# Reading a nanobody's interface with arsenate reductase

The starting design is a nanobody set against arsenate reductase from Chryseobacterium koreense. All structures and binding effects here come from prediction, not from laboratory tests.

Target: MITLLHNNSCSKSRCVFDYLEAEKIPYELVDFVNHPVSEQFLKSVLQKLNLPVEALIRKNEMLFQEQFAQKDISEEEWIKILIENPELMQRPILIKEEAAIIGRPFEKVVEFLKK

Starting nanobody: QVQLQESGGGLVQPGGSLRLSCAASGRTFGIDVASWFRQAPGKEREFVATALWSEDFSFYADSVQGRFTVSRDNAKNTVYLQMNSLKPEDTAVYYCAILLDDEDDDDDQYWGQGTQVTVSS

Numbering runs sequentially along each chain. The binder's CDR2 residues L52, E55, F57 and F59, with framework F47, cover a helical patch of the target comprising C15, D18, Y19, A22, F106 and V110. In CDR3, D106 forms salt bridges with target loop residues R58 and R91. Each trial changes the working design, the best so far.

## Trial 1: F59→E, L99→R, D104→W, D107→Q

Problem: Binder F59 rests on target D18, Y19, A22 and F106. In CDR3, L99 grazes target S11, D104 grazes N60, and D107 grazes S9 and S11. Can this variant out-bind the working design?

Solution: No, it is predicted to fall far short, with no reliable pose. Burying glutamate near target D18 is one plausible cost.

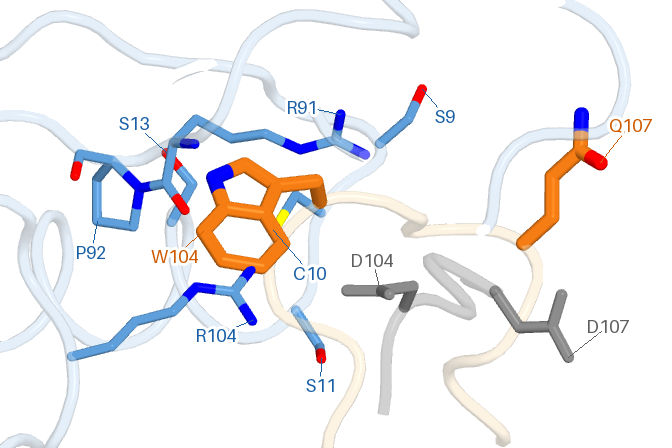
D107→Q and D104→W overlaid on the earlier pose near target S11 and R91, with old side chains gray, new ones orange and target residues blue. In every panel, a dashed line is a polar contact in that particular model; the text counts only contacts that most of the models share.

## Trial 2: F59→Y, L99→I, L100→E, D104→S

Problem: The same F59, L99 and D104 contacts are at stake, while L100 has no steady partner. Is the interaction likely to be reinforced?

Solution: No, likely undermined severely. No dependable pose emerges, and any of the changes could be responsible.

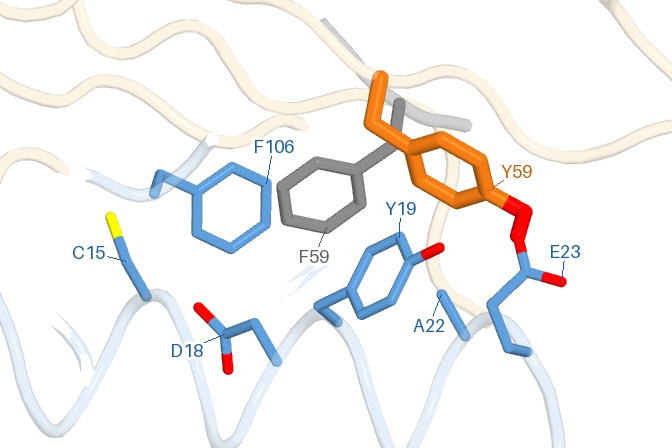
F59→Y beside target D18, Y19, A22 and F106.

## Trial 3: F59→Y

Problem: Only the ring lying against target Y19 and F106 changes. True or false: this would cost binding.

Solution: True, much predicted binding is lost, along with a credible pose. The pocket seemingly cannot accommodate even an added hydroxyl.

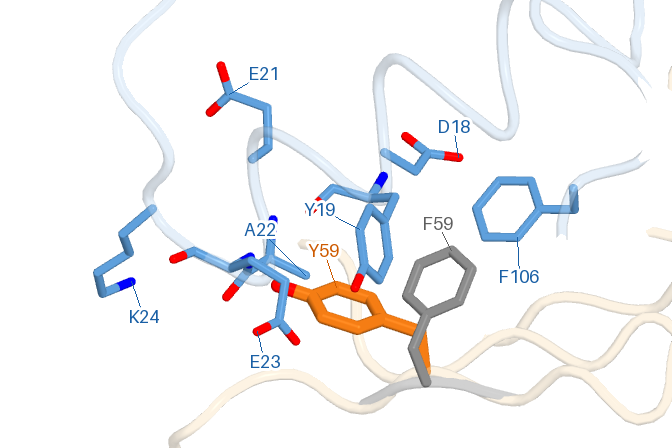
F59→Y overlaid on the earlier pose near target Y19 and A22.

## Trial 4: F57→L, F59→L, D104→Y, D106→N

Problem: Alongside F59 and D104, this alters F57, which contacts target Y19, F106 and V110, and D106, which touches C10 and pairs with R58 and R91. What is binding likely to do?

Solution: Likely diminish sharply. The pose becomes uncertain, perhaps because aromatic packing and a negative charge disappear together.

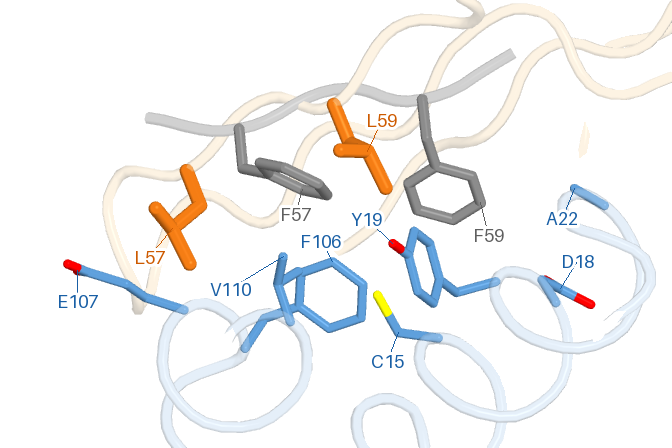
F59→L and F57→L beside target Y19, F106 and V110.

## Trial 5: F57→W, F59→W

Problem: Both phenylalanines share target Y19 and F106. Briefly: tryptophans here, and predicted binding?

Solution: They impair it greatly, leaving no trustworthy pose. The larger rings may crowd the patch.

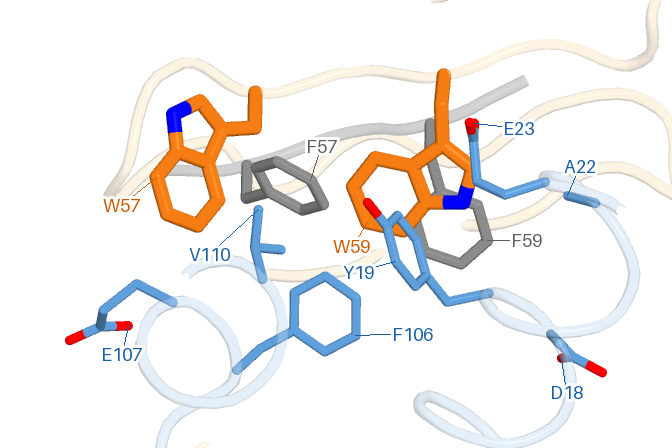
F59→W and F57→W near target Y19, A22 and F106.

## Trial 6: S54→Y, F59→L, D105→E, D108→M

Problem: Of these, only F59, on the helical patch, holds steady contacts. Does predicted binding go up, down or stay flat?

Solution: Far down, with no settled pose. Leucine may fill F59's place poorly, though it is not tested alone.

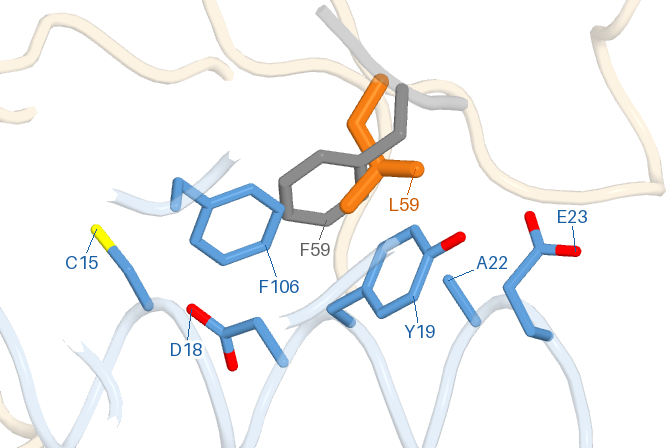
F59→L overlaid on the earlier pose near target D18 and Y19.

## Trial 7: F59→Y, D107→F

Problem: F59 sits on the patch, while D107 brushes target S9 and S11. Can this variant out-bind the working design?

Solution: No, it is expected to fall far short and lacks a reliable pose. F59→Y did that alone, and D107→F brings no rescue.

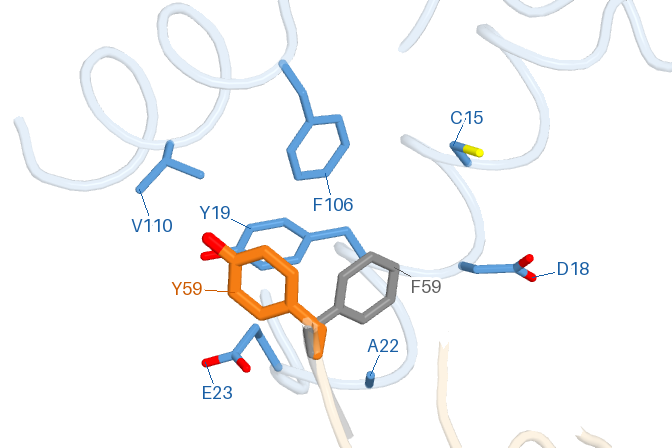
F59→Y overlaid on the earlier pose near target Y19 and F106.

## Trial 8: S54→R, L100→F

Problem: Neither S54 in CDR2 nor L100 in CDR3 touches the target consistently. Is the interaction likely to be reinforced?

Solution: Yes, likely reinforced, and both changes are kept. Neither new residue makes steady contact, but binder D32 gains a salt bridge with target K12, and L99 settles onto S11. The benefit may come indirectly, through loop shape.

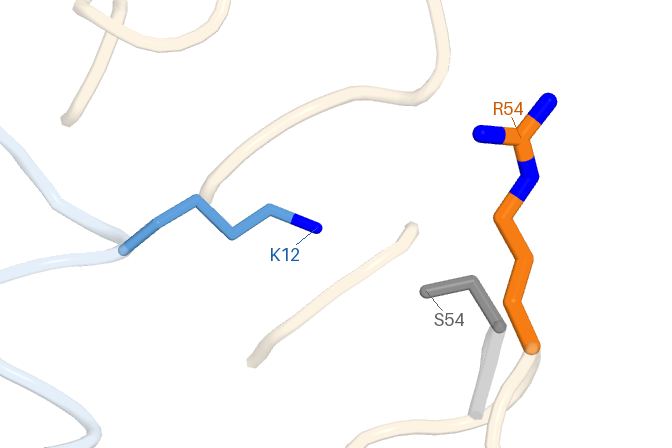
S54→R with target K12.

## Trial 9: G30→N, F57→Y, L99→I, E103→P

Problem: F57 contacts target Y19, F106 and V110, and L99 now rests on S11. G30 in CDR1 and E103 in CDR3 have no steady partners. True or false: these changes would cost binding.

Solution: True, the predicted loss is large. I99 still meets S11, and Y57 keeps F106 and V110 but loses Y19, which may contribute.

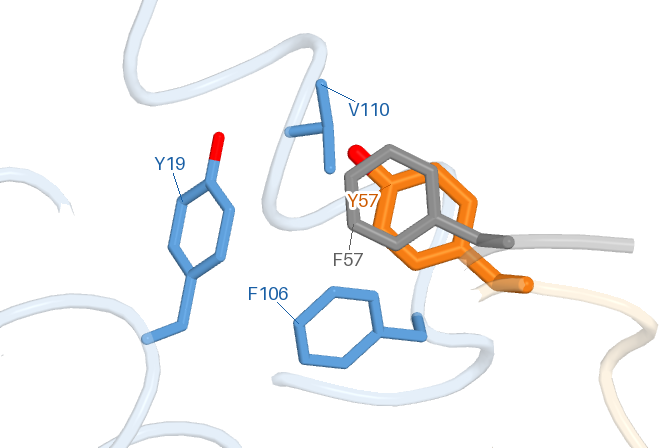
F57→Y beside target Y19, F106 and V110.

## Trial 10: E55→R

Problem: E55 lies against target P105 and F106 and hydrogen-bonds to the F106 backbone. What is this change likely to do to binding?

Solution: Likely diminish it greatly, with no convincing pose. Arginine cannot accept that hydrogen bond, on which this particular design may depend.

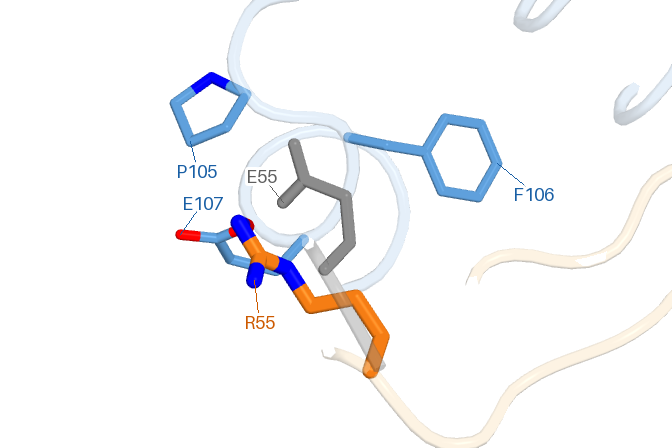
E55→R near target P105, F106 and E107.

## Trial 11: L52→I, D107→E

Problem: L52 touches target C15 and F106, while D107 now pairs with R91, close to the like-charged E61. Briefly: these changes and predicted binding?

Solution: They impair it. I52 loses C15, and E107 loses the salt bridge while staying near E61. Exact side-chain shape may matter at either site.

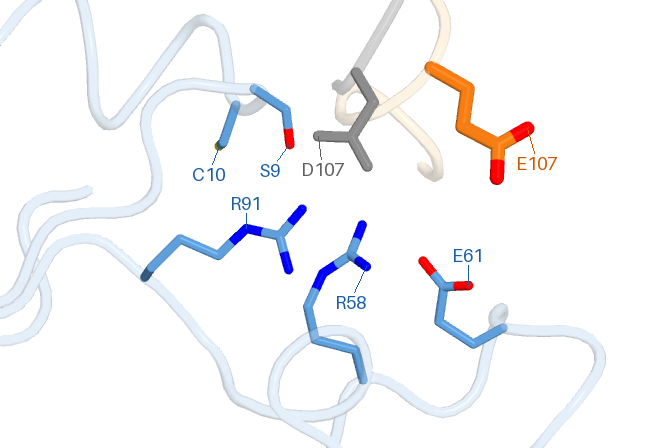
D107→E near target R58, E61 and R91.

## Trial 12: L99→I

Problem: L99 leans on target S11. Does predicted binding go up, down or stay flat?

Solution: Down. I99 still touches S11, so the contacts do not explain the drop. Branching nearer the backbone may disturb CDR3.

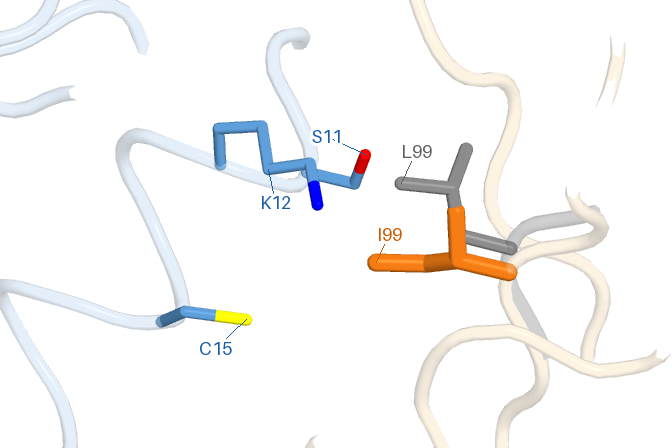
L99→I beside target S11, K12 and C15.

## Trial 13: T50→V

Problem: T50 in CDR2 only skims target C15. Can this variant out-bind the working design?

Solution: No, it is predicted to fall far short, without a dependable pose. So faint a contact explains little, but threonine's hydroxyl might support the binder's own structure.

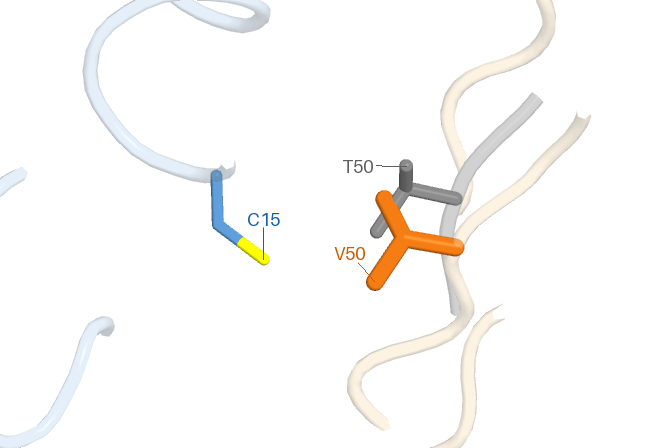
T50→V near target C15.

## Trial 14: F57→Y, F59→L, D104→I, D106→I

Problem: F57 and F59 cover the patch, and D104 grazes target N60. D106 now pairs with R58 and R104 and makes a backbone hydrogen bond to S11. Is the interaction likely to be reinforced?

Solution: No, likely undermined badly. No firm pose remains, plausibly because both the packing and the salt bridges suffer.

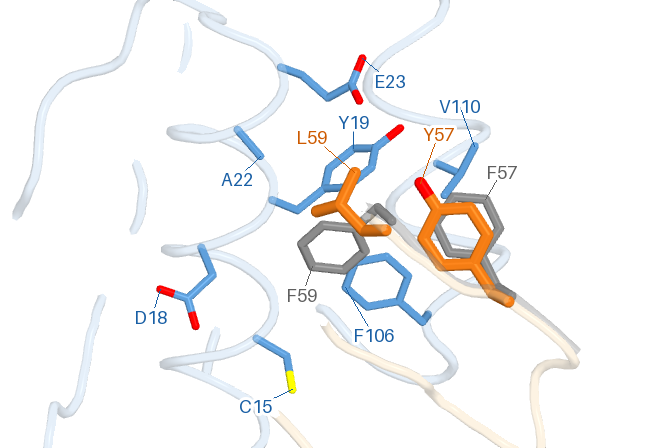
F59→L and F57→Y overlaid on the earlier pose near target Y19 and F106.

## Trial 15: E55→R, E103→P, D104→N, D108→S

Problem: E55 holds target P105 and F106, D104 grazes N60, and E103 and D108 lack steady partners. True or false: these changes would cost binding.

Solution: False; it gains predicted binding, and all four are kept. R55 pairs with target E111, despite nearby K114. N104 still grazes N60, S108 brushes K12, and P103 has no steady contact.

Binder D32 leaves K12 to take over E55's packing and backbone hydrogen bond, while F47 loses target A22 and F57 loses F106. Since E55→R was harmful alone, the CDR3 changes probably permit this rearrangement.

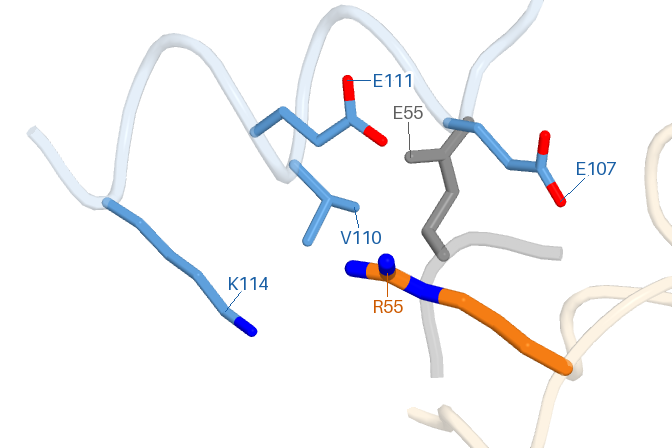
E55→R near target E107, E111 and K114, with the old binder overlaid on the new pose.

## Trial 16: L52→A, F57→M, F59→M, D106→F

Problem: L52 now contacts target F106 and E107, F57 meets Y19 and V110, F59 meets D18, Y19 and F106, and D106 pairs with R58 and R104. What is binding likely to do?

Solution: Likely diminish steeply, with no reliable pose. Smaller or more flexible side chains may loosen the patch, and phenylalanine cannot form salt bridges.

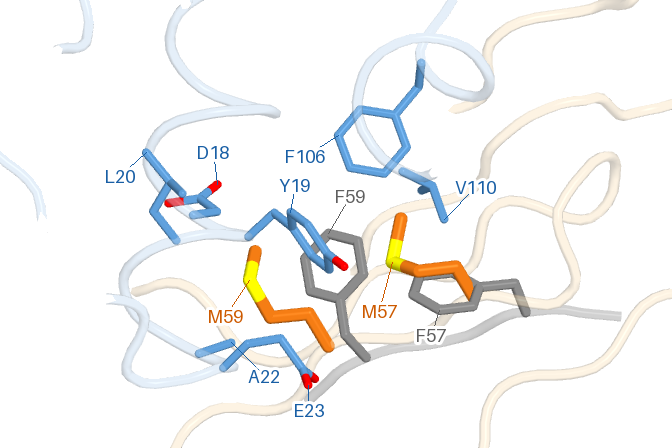
F59→M and F57→M overlaid on the earlier pose near target Y19 and V110.

## Trial 17: F29→S

Problem: F29 in CDR1 has no steady target contact. Briefly: this change and predicted binding?

Solution: It improves it, and the change is kept. S29 makes no steady contact either, but binder D107 gains a salt bridge with target R58 and a backbone hydrogen bond to S11. The effect appears indirect.

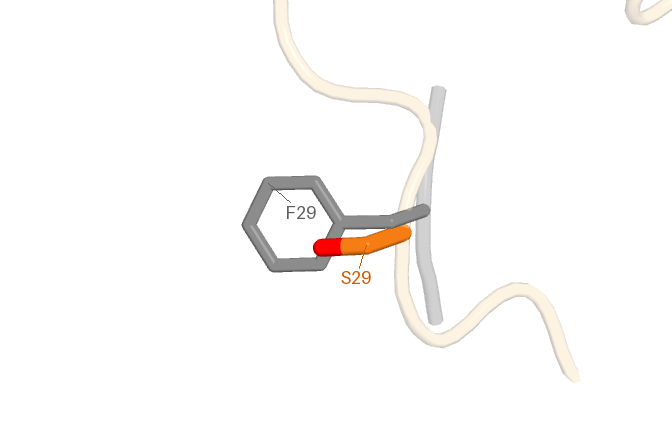
F29→S, with no target residue close enough to draw.

## The resulting design

The best design overall carries F29→S, S54→R, E55→R, L100→F, E103→P, D104→N and D108→S. Its modelled interface is confident, and its predicted binding far exceeds the starting design's.

Final nanobody: QVQLQESGGGLVQPGGSLRLSCAASGRTSGIDVASWFRQAPGKEREFVATALWRRDFSFYADSVQGRFTVSRDNAKNTVYLQMNSLKPEDTAVYYCAILFDDPNDDDSQYWGQGTQVTVSS

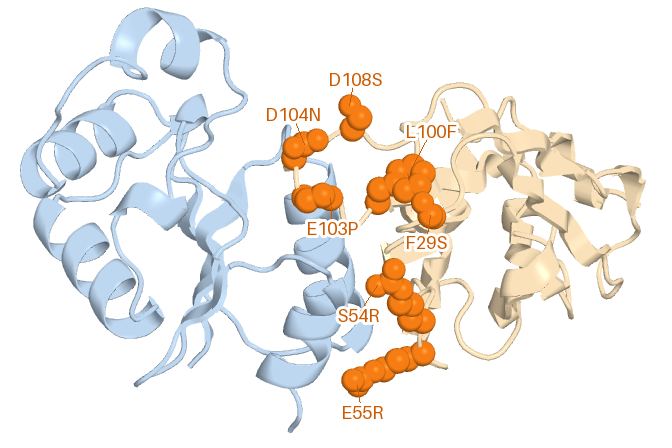
The final complex, with the target pale blue, the binder pale orange and changed side chains as orange spheres.

## What this target wants

The predictions favor hydrophobic cover for target Y19, F106 and V110, supplied by binder F57 and F59, with L52 and V33 also on F106. They favor leucine at binder position 99, against target S11, K12 and C15.

Around this core, they favor complementary polar groups. Binder D32 hydrogen-bonds to the target's F106 backbone, D107 pairs with R58, R91 and R104, R55 with E107 and E111, and D62 with K24.

They argue against F59→Y, L99→I and T50→V, each harmful alone, and against E55→R without its accompanying CDR3 changes. Every variant replacing F57 or F59 fares far worse, though usually with other changes present. The predicted gains come largely from changing residues with little direct contact while keeping the hydrophobic core residues in place.